# Tuning a minibinder against an aminoglycoside acetyltransferase

The target was an aminoglycoside N(6')-acetyltransferase from Bacillales: MNNSLINNGARLVPYSEVHFKKTVEWLNNQEIREMFGLTNKVNLKTHCEWINSLNNTKIWAIYDQEINHYCGNILLFSNPSHHSAFIQIYIGEPRSKGKGIGFSSMNAVLKYGFEKMKINRIWLKVFSDNERAISLYEKLGFSLEGYERESHFNGRTFKDQLIYSILYREWKTRKRG

The starting design was a 75-residue minibinder with three helices: DLKDEISVKFFMIQQMSFSFDRNDPRVKQFKKEKRDLYKLFQKGGDDDKIYKDAQKLLSDFKKYQKEEDEKAKKQ

None of these binders was made or tested; all structures and outcomes were computed.

The site combined target loops with helix and strand surfaces. The binder's first helix lay across it, setting F11 against the target's F36, L38 and W50, and F18 against the target's F77 and F86. From the following loop, binder R22 reached target W123 and E148, while the third helix met target S53, N55 and N56.

## Round 1: Positions 62 and 75

If edited from K to R at position 62 and Q to Y at position 75, the binder was predicted to bind less strongly. In the third helix, arginine rested against target S53 just as lysine had. At the binder's end, Q75 had grazed target S81, and tyrosine found no lasting partner. Binder D4 lost its hydrogen bond to target N40, but other contacts formed, leaving no clear explanation and neither substitution individually to blame. Both were dropped.

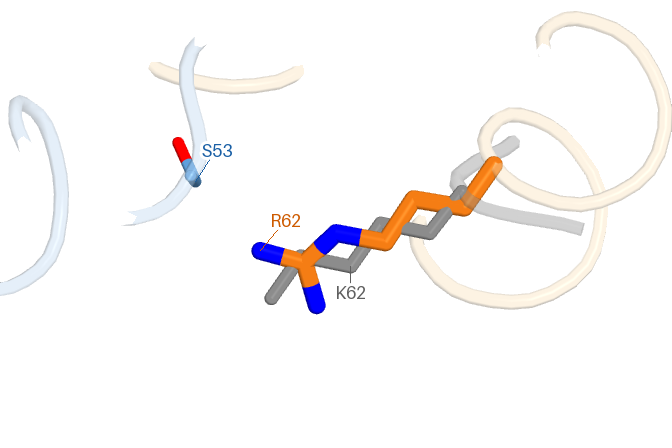
K to R at position 62 beside target S53, with the old side chain gray, the new one orange and the target residue blue. The close-ups each come from a single predicted structure, whose polar contacts are dashed; only those that persist from model to model count as bonds in the text.

## Round 2: Position 21

The predicted consequence of D to E at position 21 was stronger binding. From the loop after the first helix, aspartate had only brushed target N79 and H82. Glutamate lay against H82, hydrogen-bonded to target S84 and formed a salt bridge with target R121. Its extra methylene probably carried the same negative charge within reach of these partners. The binder's third helix also gained contacts with target P80 and S81, while binder D4 and S7 gave some up. This became the best design so far.

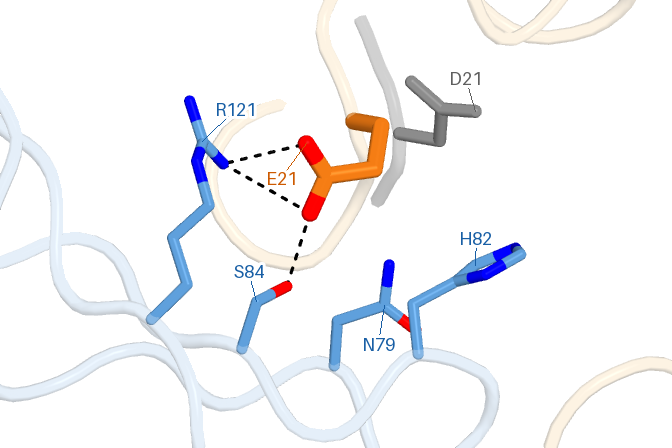
D to E at position 21, with target N79, H82, S84 and R121.

## Round 3: Position 22

The computed verdict on R to E at position 22 was steady binding. Arginine in this loop had touched target W123 and I163 and formed a salt bridge with target E148. Glutamate kept the W123 contact and paired with target K125 instead, but sat near the like charge of E148. With both charges on offer from the target, the reversal may simply have exchanged partners. R22 stayed in the binder.

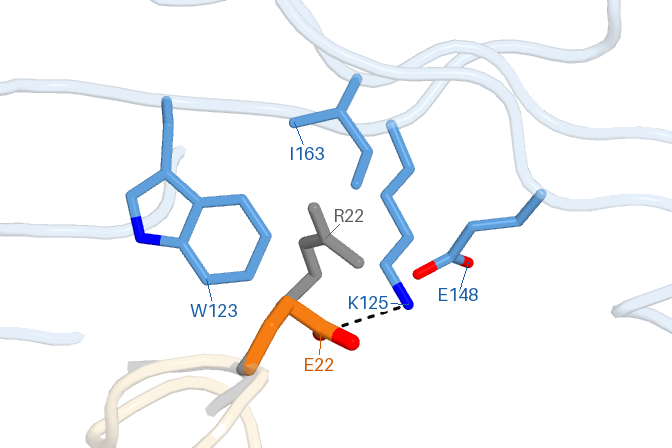
R to E at position 22, with target W123, K125, E148 and I163.

## Round 4: Position 19

In the model, S to Q at position 19 appeared to leave the binder worse at binding. Serine, in the first helix, had hydrogen-bonded to the backbone of target S78. Glutamine kept that bond and added contacts with target N56 and N79, while binder E21 lost touch with target H82. The contacts did not readily explain the decline, though the long side chain may have fitted awkwardly. Serine was retained.

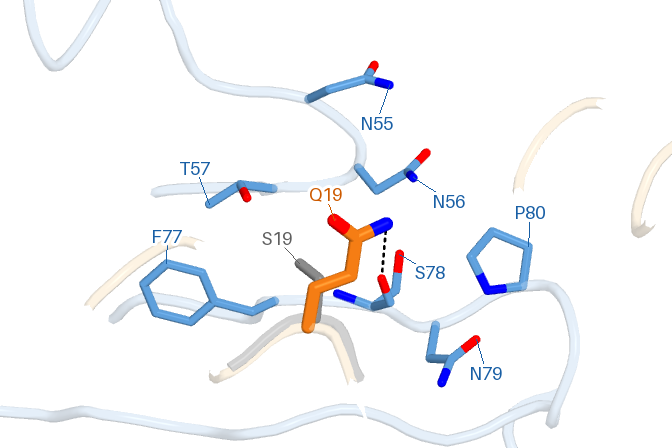
S to Q at position 19, with target N55 to T57 and F77 to P80.

## Round 5: Position 7

Once S to H at position 7 was introduced, the binder was predicted to be neither tighter nor weaker. Serine, early in the first helix, had hydrogen-bonded to target N40. Histidine bonded to target T39 instead and leaned on both of these loop residues. This looked like an even trade of polar contacts, and it was not carried forward.

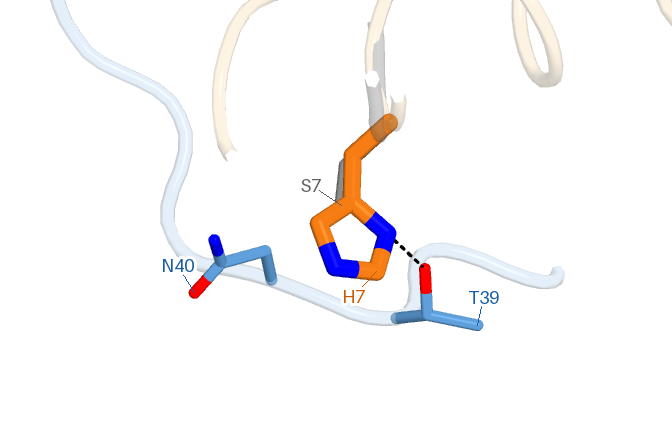
S to H at position 7, with target T39 and N40.

## Round 6: Position 21

If changed from E to V at position 21, the binder was expected to bind far less strongly. Valine still touched target H82, but the hydrogen bond to target S84 and the salt bridge with target R121 were gone. The value of glutamate therefore seemed to lie in its carboxylate, for which a small hydrophobic group could not stand in. The binder kept E21.

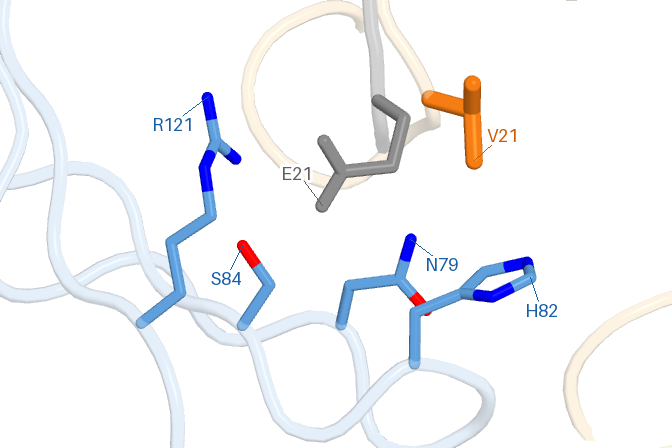
E to V at position 21, with target N79, H82, S84 and R121.

## Round 7: Position 11

The modelled consequence of F to V at position 11 was greatly weakened binding. From the middle of the first helix, phenylalanine had spanned target L38 and W50, whereas valine reached only L38. Removing the ring probably left a hydrophobic gap beside the tryptophan. The substitution was discarded.

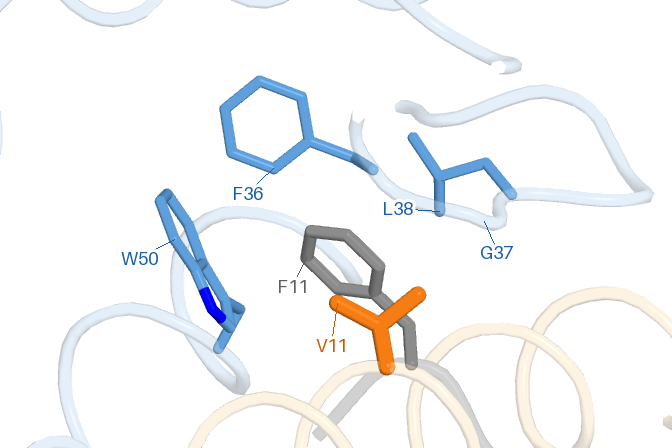
F to V at position 11, with target F36, G37, L38 and W50.

## Round 8: Position 18

For F to M at position 18, the predicted verdict was much worse binding. This first-helix phenylalanine had nestled against target F77 and F86, and methionine held only F86. Binder S19, E21 and A72 also lost contacts. A flexible chain, although hydrophobic, apparently could not replace a flat ring on this aromatic strand surface. Phenylalanine stayed.

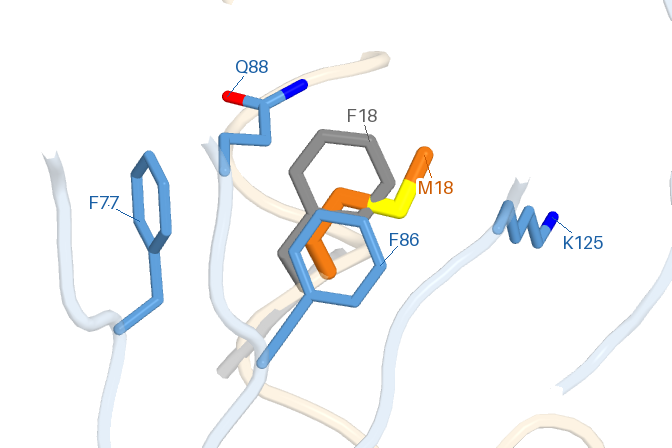
F to M at position 18, with target F77, F86, Q88 and K125.

## Round 9: Position 43

In the model, K to D at position 43 left the binder no better or worse at binding. Neither residue at this second-helix position made a lasting contact with the target, so the charge reversal was probably too distant to matter. It was not kept.

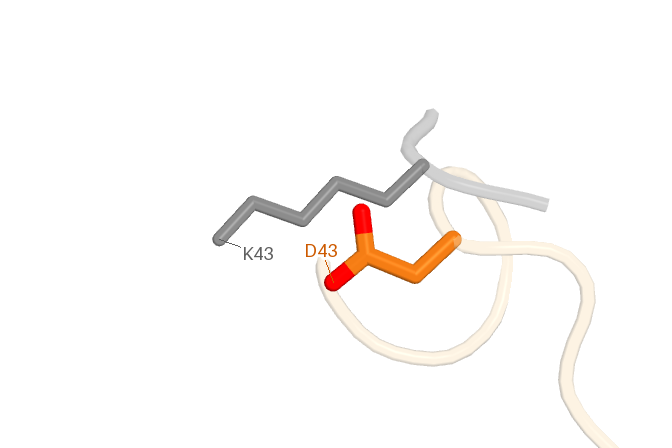
K to D at position 43, with no target residue near enough to be drawn.

## Round 10: Positions 5 and 8

Once E to K at position 5 and V to K at position 8 were introduced, the design became a far weaker binder in the prediction. Binder E5 had formed a salt bridge with target K45 while lying near the like charge of target E49; lysine there engaged neither. At position 8, lysine touched target T46 as valine had. Further along the first helix, M12, Q15 and S19 lost contacts with target W50, F77 and S78, respectively.

The added positive charge near target K45 may have unsettled the helix, but the effects of the two substitutions could not be separated. Both were dropped.

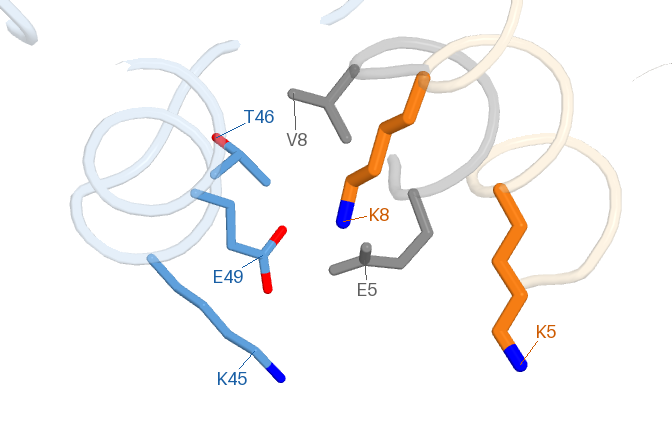
E to K at position 5 and V to K at position 8, with target K45, T46 and E49.

## Round 11: Position 8

If edited from V to F at position 8, the binder was predicted to bind more strongly. Valine had reached only target T46, whereas phenylalanine extended along the target helix over T46, E49 and W50. The broader packing apparently outweighed the loss of binder E5's salt bridge with target K45 and of binder M12's contact with W50. The design carrying F8 and E21 became the best design so far.

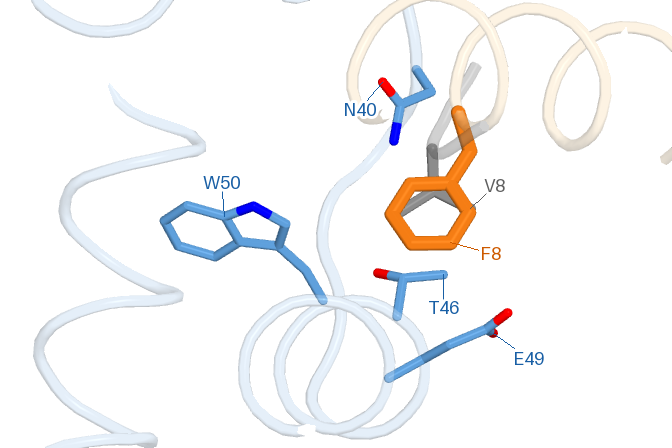
V to F at position 8, with target N40, T46, E49 and W50.

## Round 12: Positions 11 and 21

The computed consequence of F to R at position 11 together with E to D at position 21 was severely weakened binding. The binder could not be placed reliably, so its new contacts were unknown. Arginine put a charge where a ring had met target L38 and W50, and aspartate shortened the side chain that had reached target S84 and R121. Either or both could have been responsible, and neither was kept.

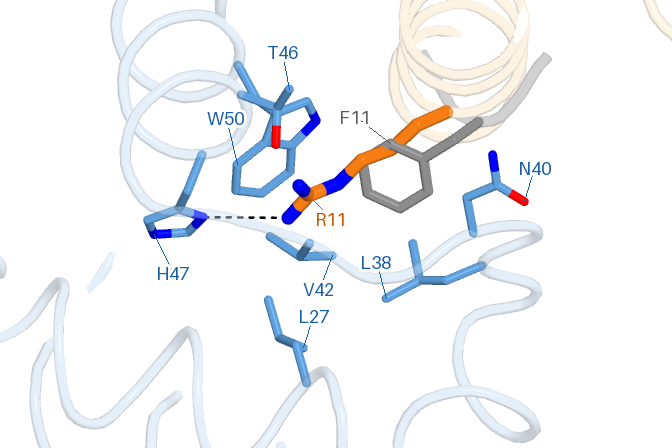
F to R at position 11, with target residues including L38, N40, T46 and W50.

## Round 13: Position 49

The verdict on K to E at binder position 49 was essentially unchanged predicted binding. Neither side chain at this third-helix position settled against the target. As at position 43, a charge outside the interface seemed to matter little, and lysine remained.

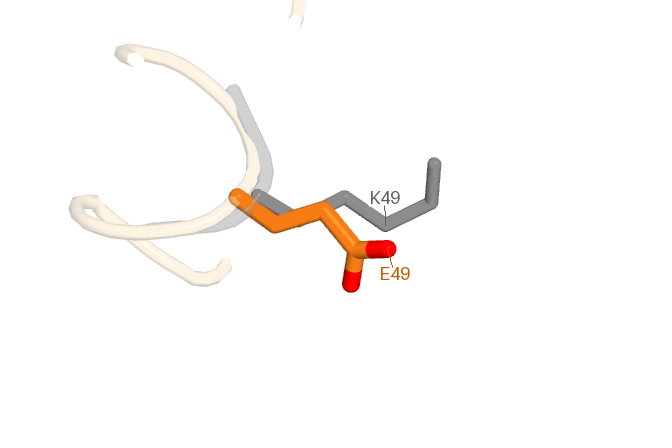
K to E at binder position 49, with no target residue close enough to show.

## Round 14: Position 15

In the model, Q to R at position 15 appeared to leave binding about where it was. Both side chains reached from the first helix to target W50. Arginine added a hydrogen bond to target Q88, and binder D4 gained a salt bridge with target K41. The cost of confining a long, charged side chain may have offset these gains. Glutamine was retained.

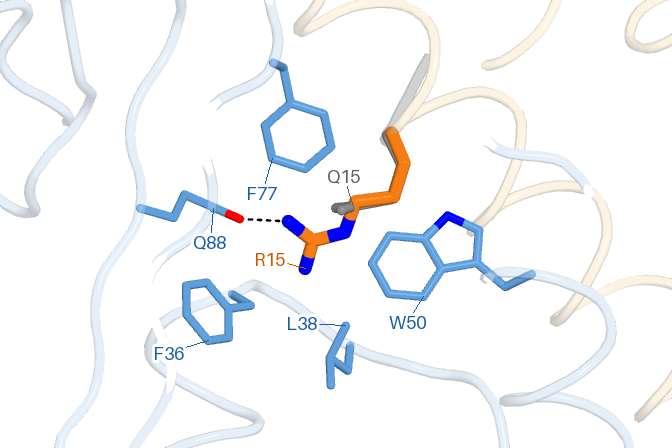
Q to R at position 15, with target F36, L38, W50, F77 and Q88.

## Round 15: Position 21

Once E to L at position 21 was introduced, the design was expected to be a much weaker binder. Leucine lay against target H82 but could not reproduce glutamate's bonds to target S84 and R121. The binder's third helix also lost contacts with target P80 and S81. Together with the valine result, this suggested that hydrophobic bulk was no substitute for a well-placed acid. Glutamate stayed.

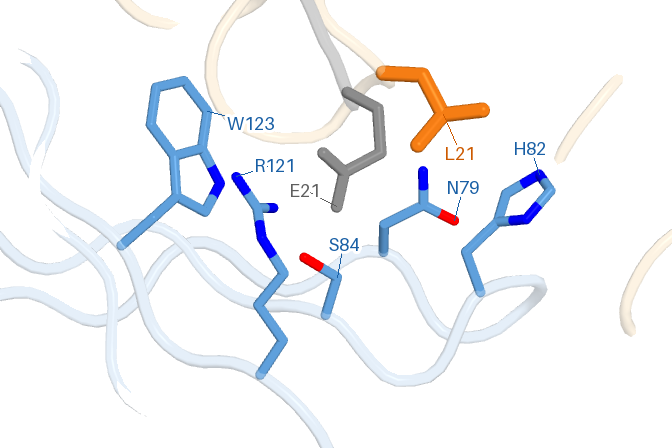
E to L at position 21, with target N79, H82, S84, R121 and W123.

## Round 16: Position 69

If changed from D to T at position 69, the binder was predicted to bind about as strongly. Threonine preserved aspartate's hydrogen bond from the third helix to target N56, suggesting that this contact needed no charge. Binder Q65 and E68 gained hydrogen bonds to target N55 and S81, respectively, without evident benefit. The substitution was not adopted.

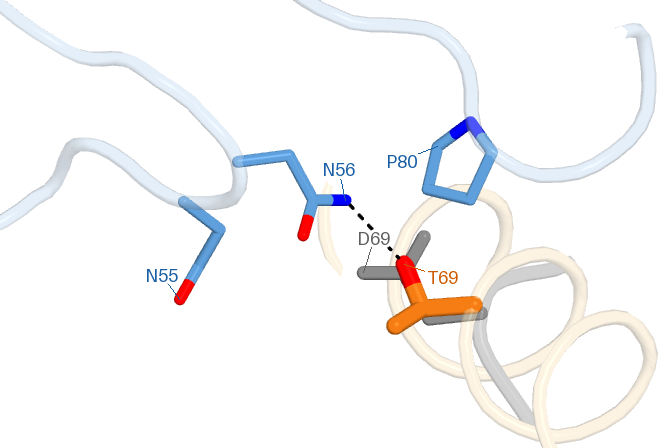
D to T at position 69, with target N55, N56 and P80.

## Round 17: Position 18

The predicted consequence of F to Y at position 18 was preserved binding. Tyrosine covered target F77 and F86 as phenylalanine had, and its hydroxyl added no contact. Set beside the methionine result, this pointed to the aromatic ring as the important feature. The binder kept F18.

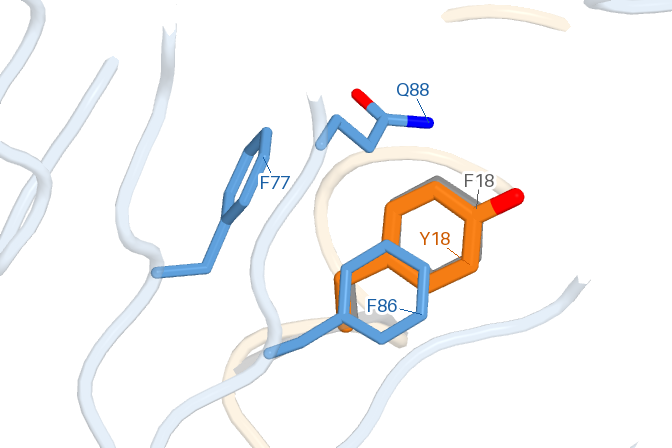
F to Y at position 18, with target F77, F86 and Q88.

## Round 18: Positions 4 and 19

For D to N at position 4 together with S to N at position 19, the computed verdict was improved binding. Near the start of the first helix, D4 had only skimmed target N40 and K41. Asparagine rested against K41 and hydrogen-bonded to its backbone.

Binder S19 had made only glancing contacts in the best design so far. Asparagine there hydrogen-bonded to target T57 and to the backbones of target N55, N56 and S78, and it touched target F77. An amide can both donate and accept hydrogen bonds, and asparagine's shorter reach may have suited this spot better than glutamine's. Neither substitution was tried alone, so the gain belonged to the pair, and both were kept.

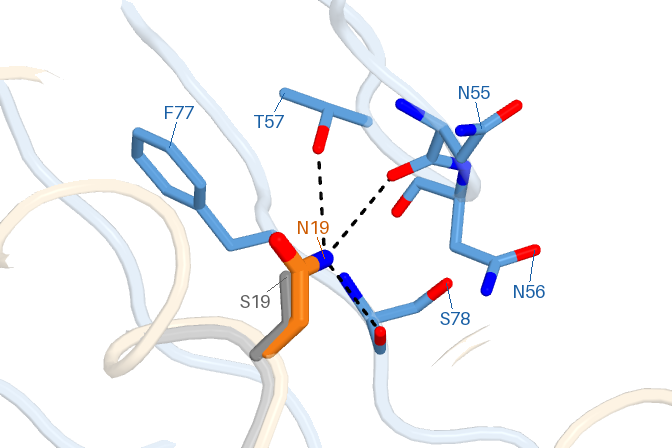
S to N at position 19, with target N55, N56, T57, F77 and S78.

## The final design

The best design overall carried D to N at position 4, V to F at position 8, S to N at position 19 and D to E at position 21. It was predicted to bind far better than the starting design, and its interface was modelled with confidence.

Its sequence was: DLKNEISFKFFMIQQMSFNFERNDPRVKQFKKEKRDLYKLFQKGGDDDKIYKDAQKLLSDFKKYQKEEDEKAKKQ

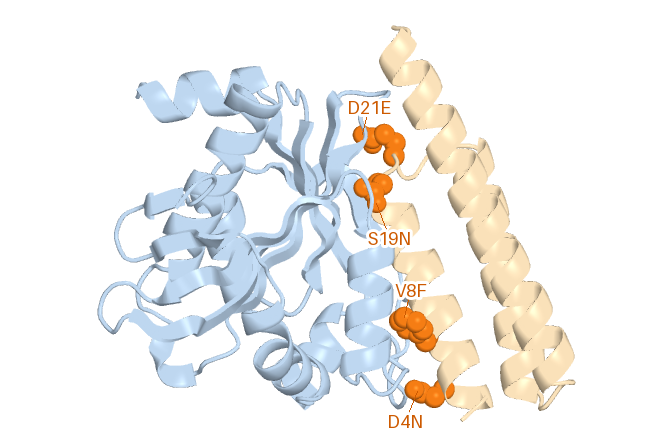
The whole final complex, with the target pale blue, the binder pale orange and the side chains that differ from the start as orange spheres.

## What this target wanted from a binder

The predictions favored an aromatic stripe along the binder's first helix: phenylalanine at position 8 against target T46, E49 and W50, phenylalanine at position 11 against target L38 and W50, and phenylalanine or tyrosine at position 18 against target F77 and F86. Around it, they favored polar side chains of suitable length. Glutamate at position 21 reached target S84 and R121, and asparagines at positions 4 and 19, supported only as a pair, bonded to the target's backbone.

The substitutions tried at binder positions 7, 15, 22, 43, 49 and 69 made little predicted difference, even when they added contacts. The predictions argued against giving up the ring at position 11 or 18, shortening or removing the acid at position 21, and placing glutamine at position 19. They also disfavored lysines together at positions 5 and 8, and arginine at position 62 combined with tyrosine at position 75.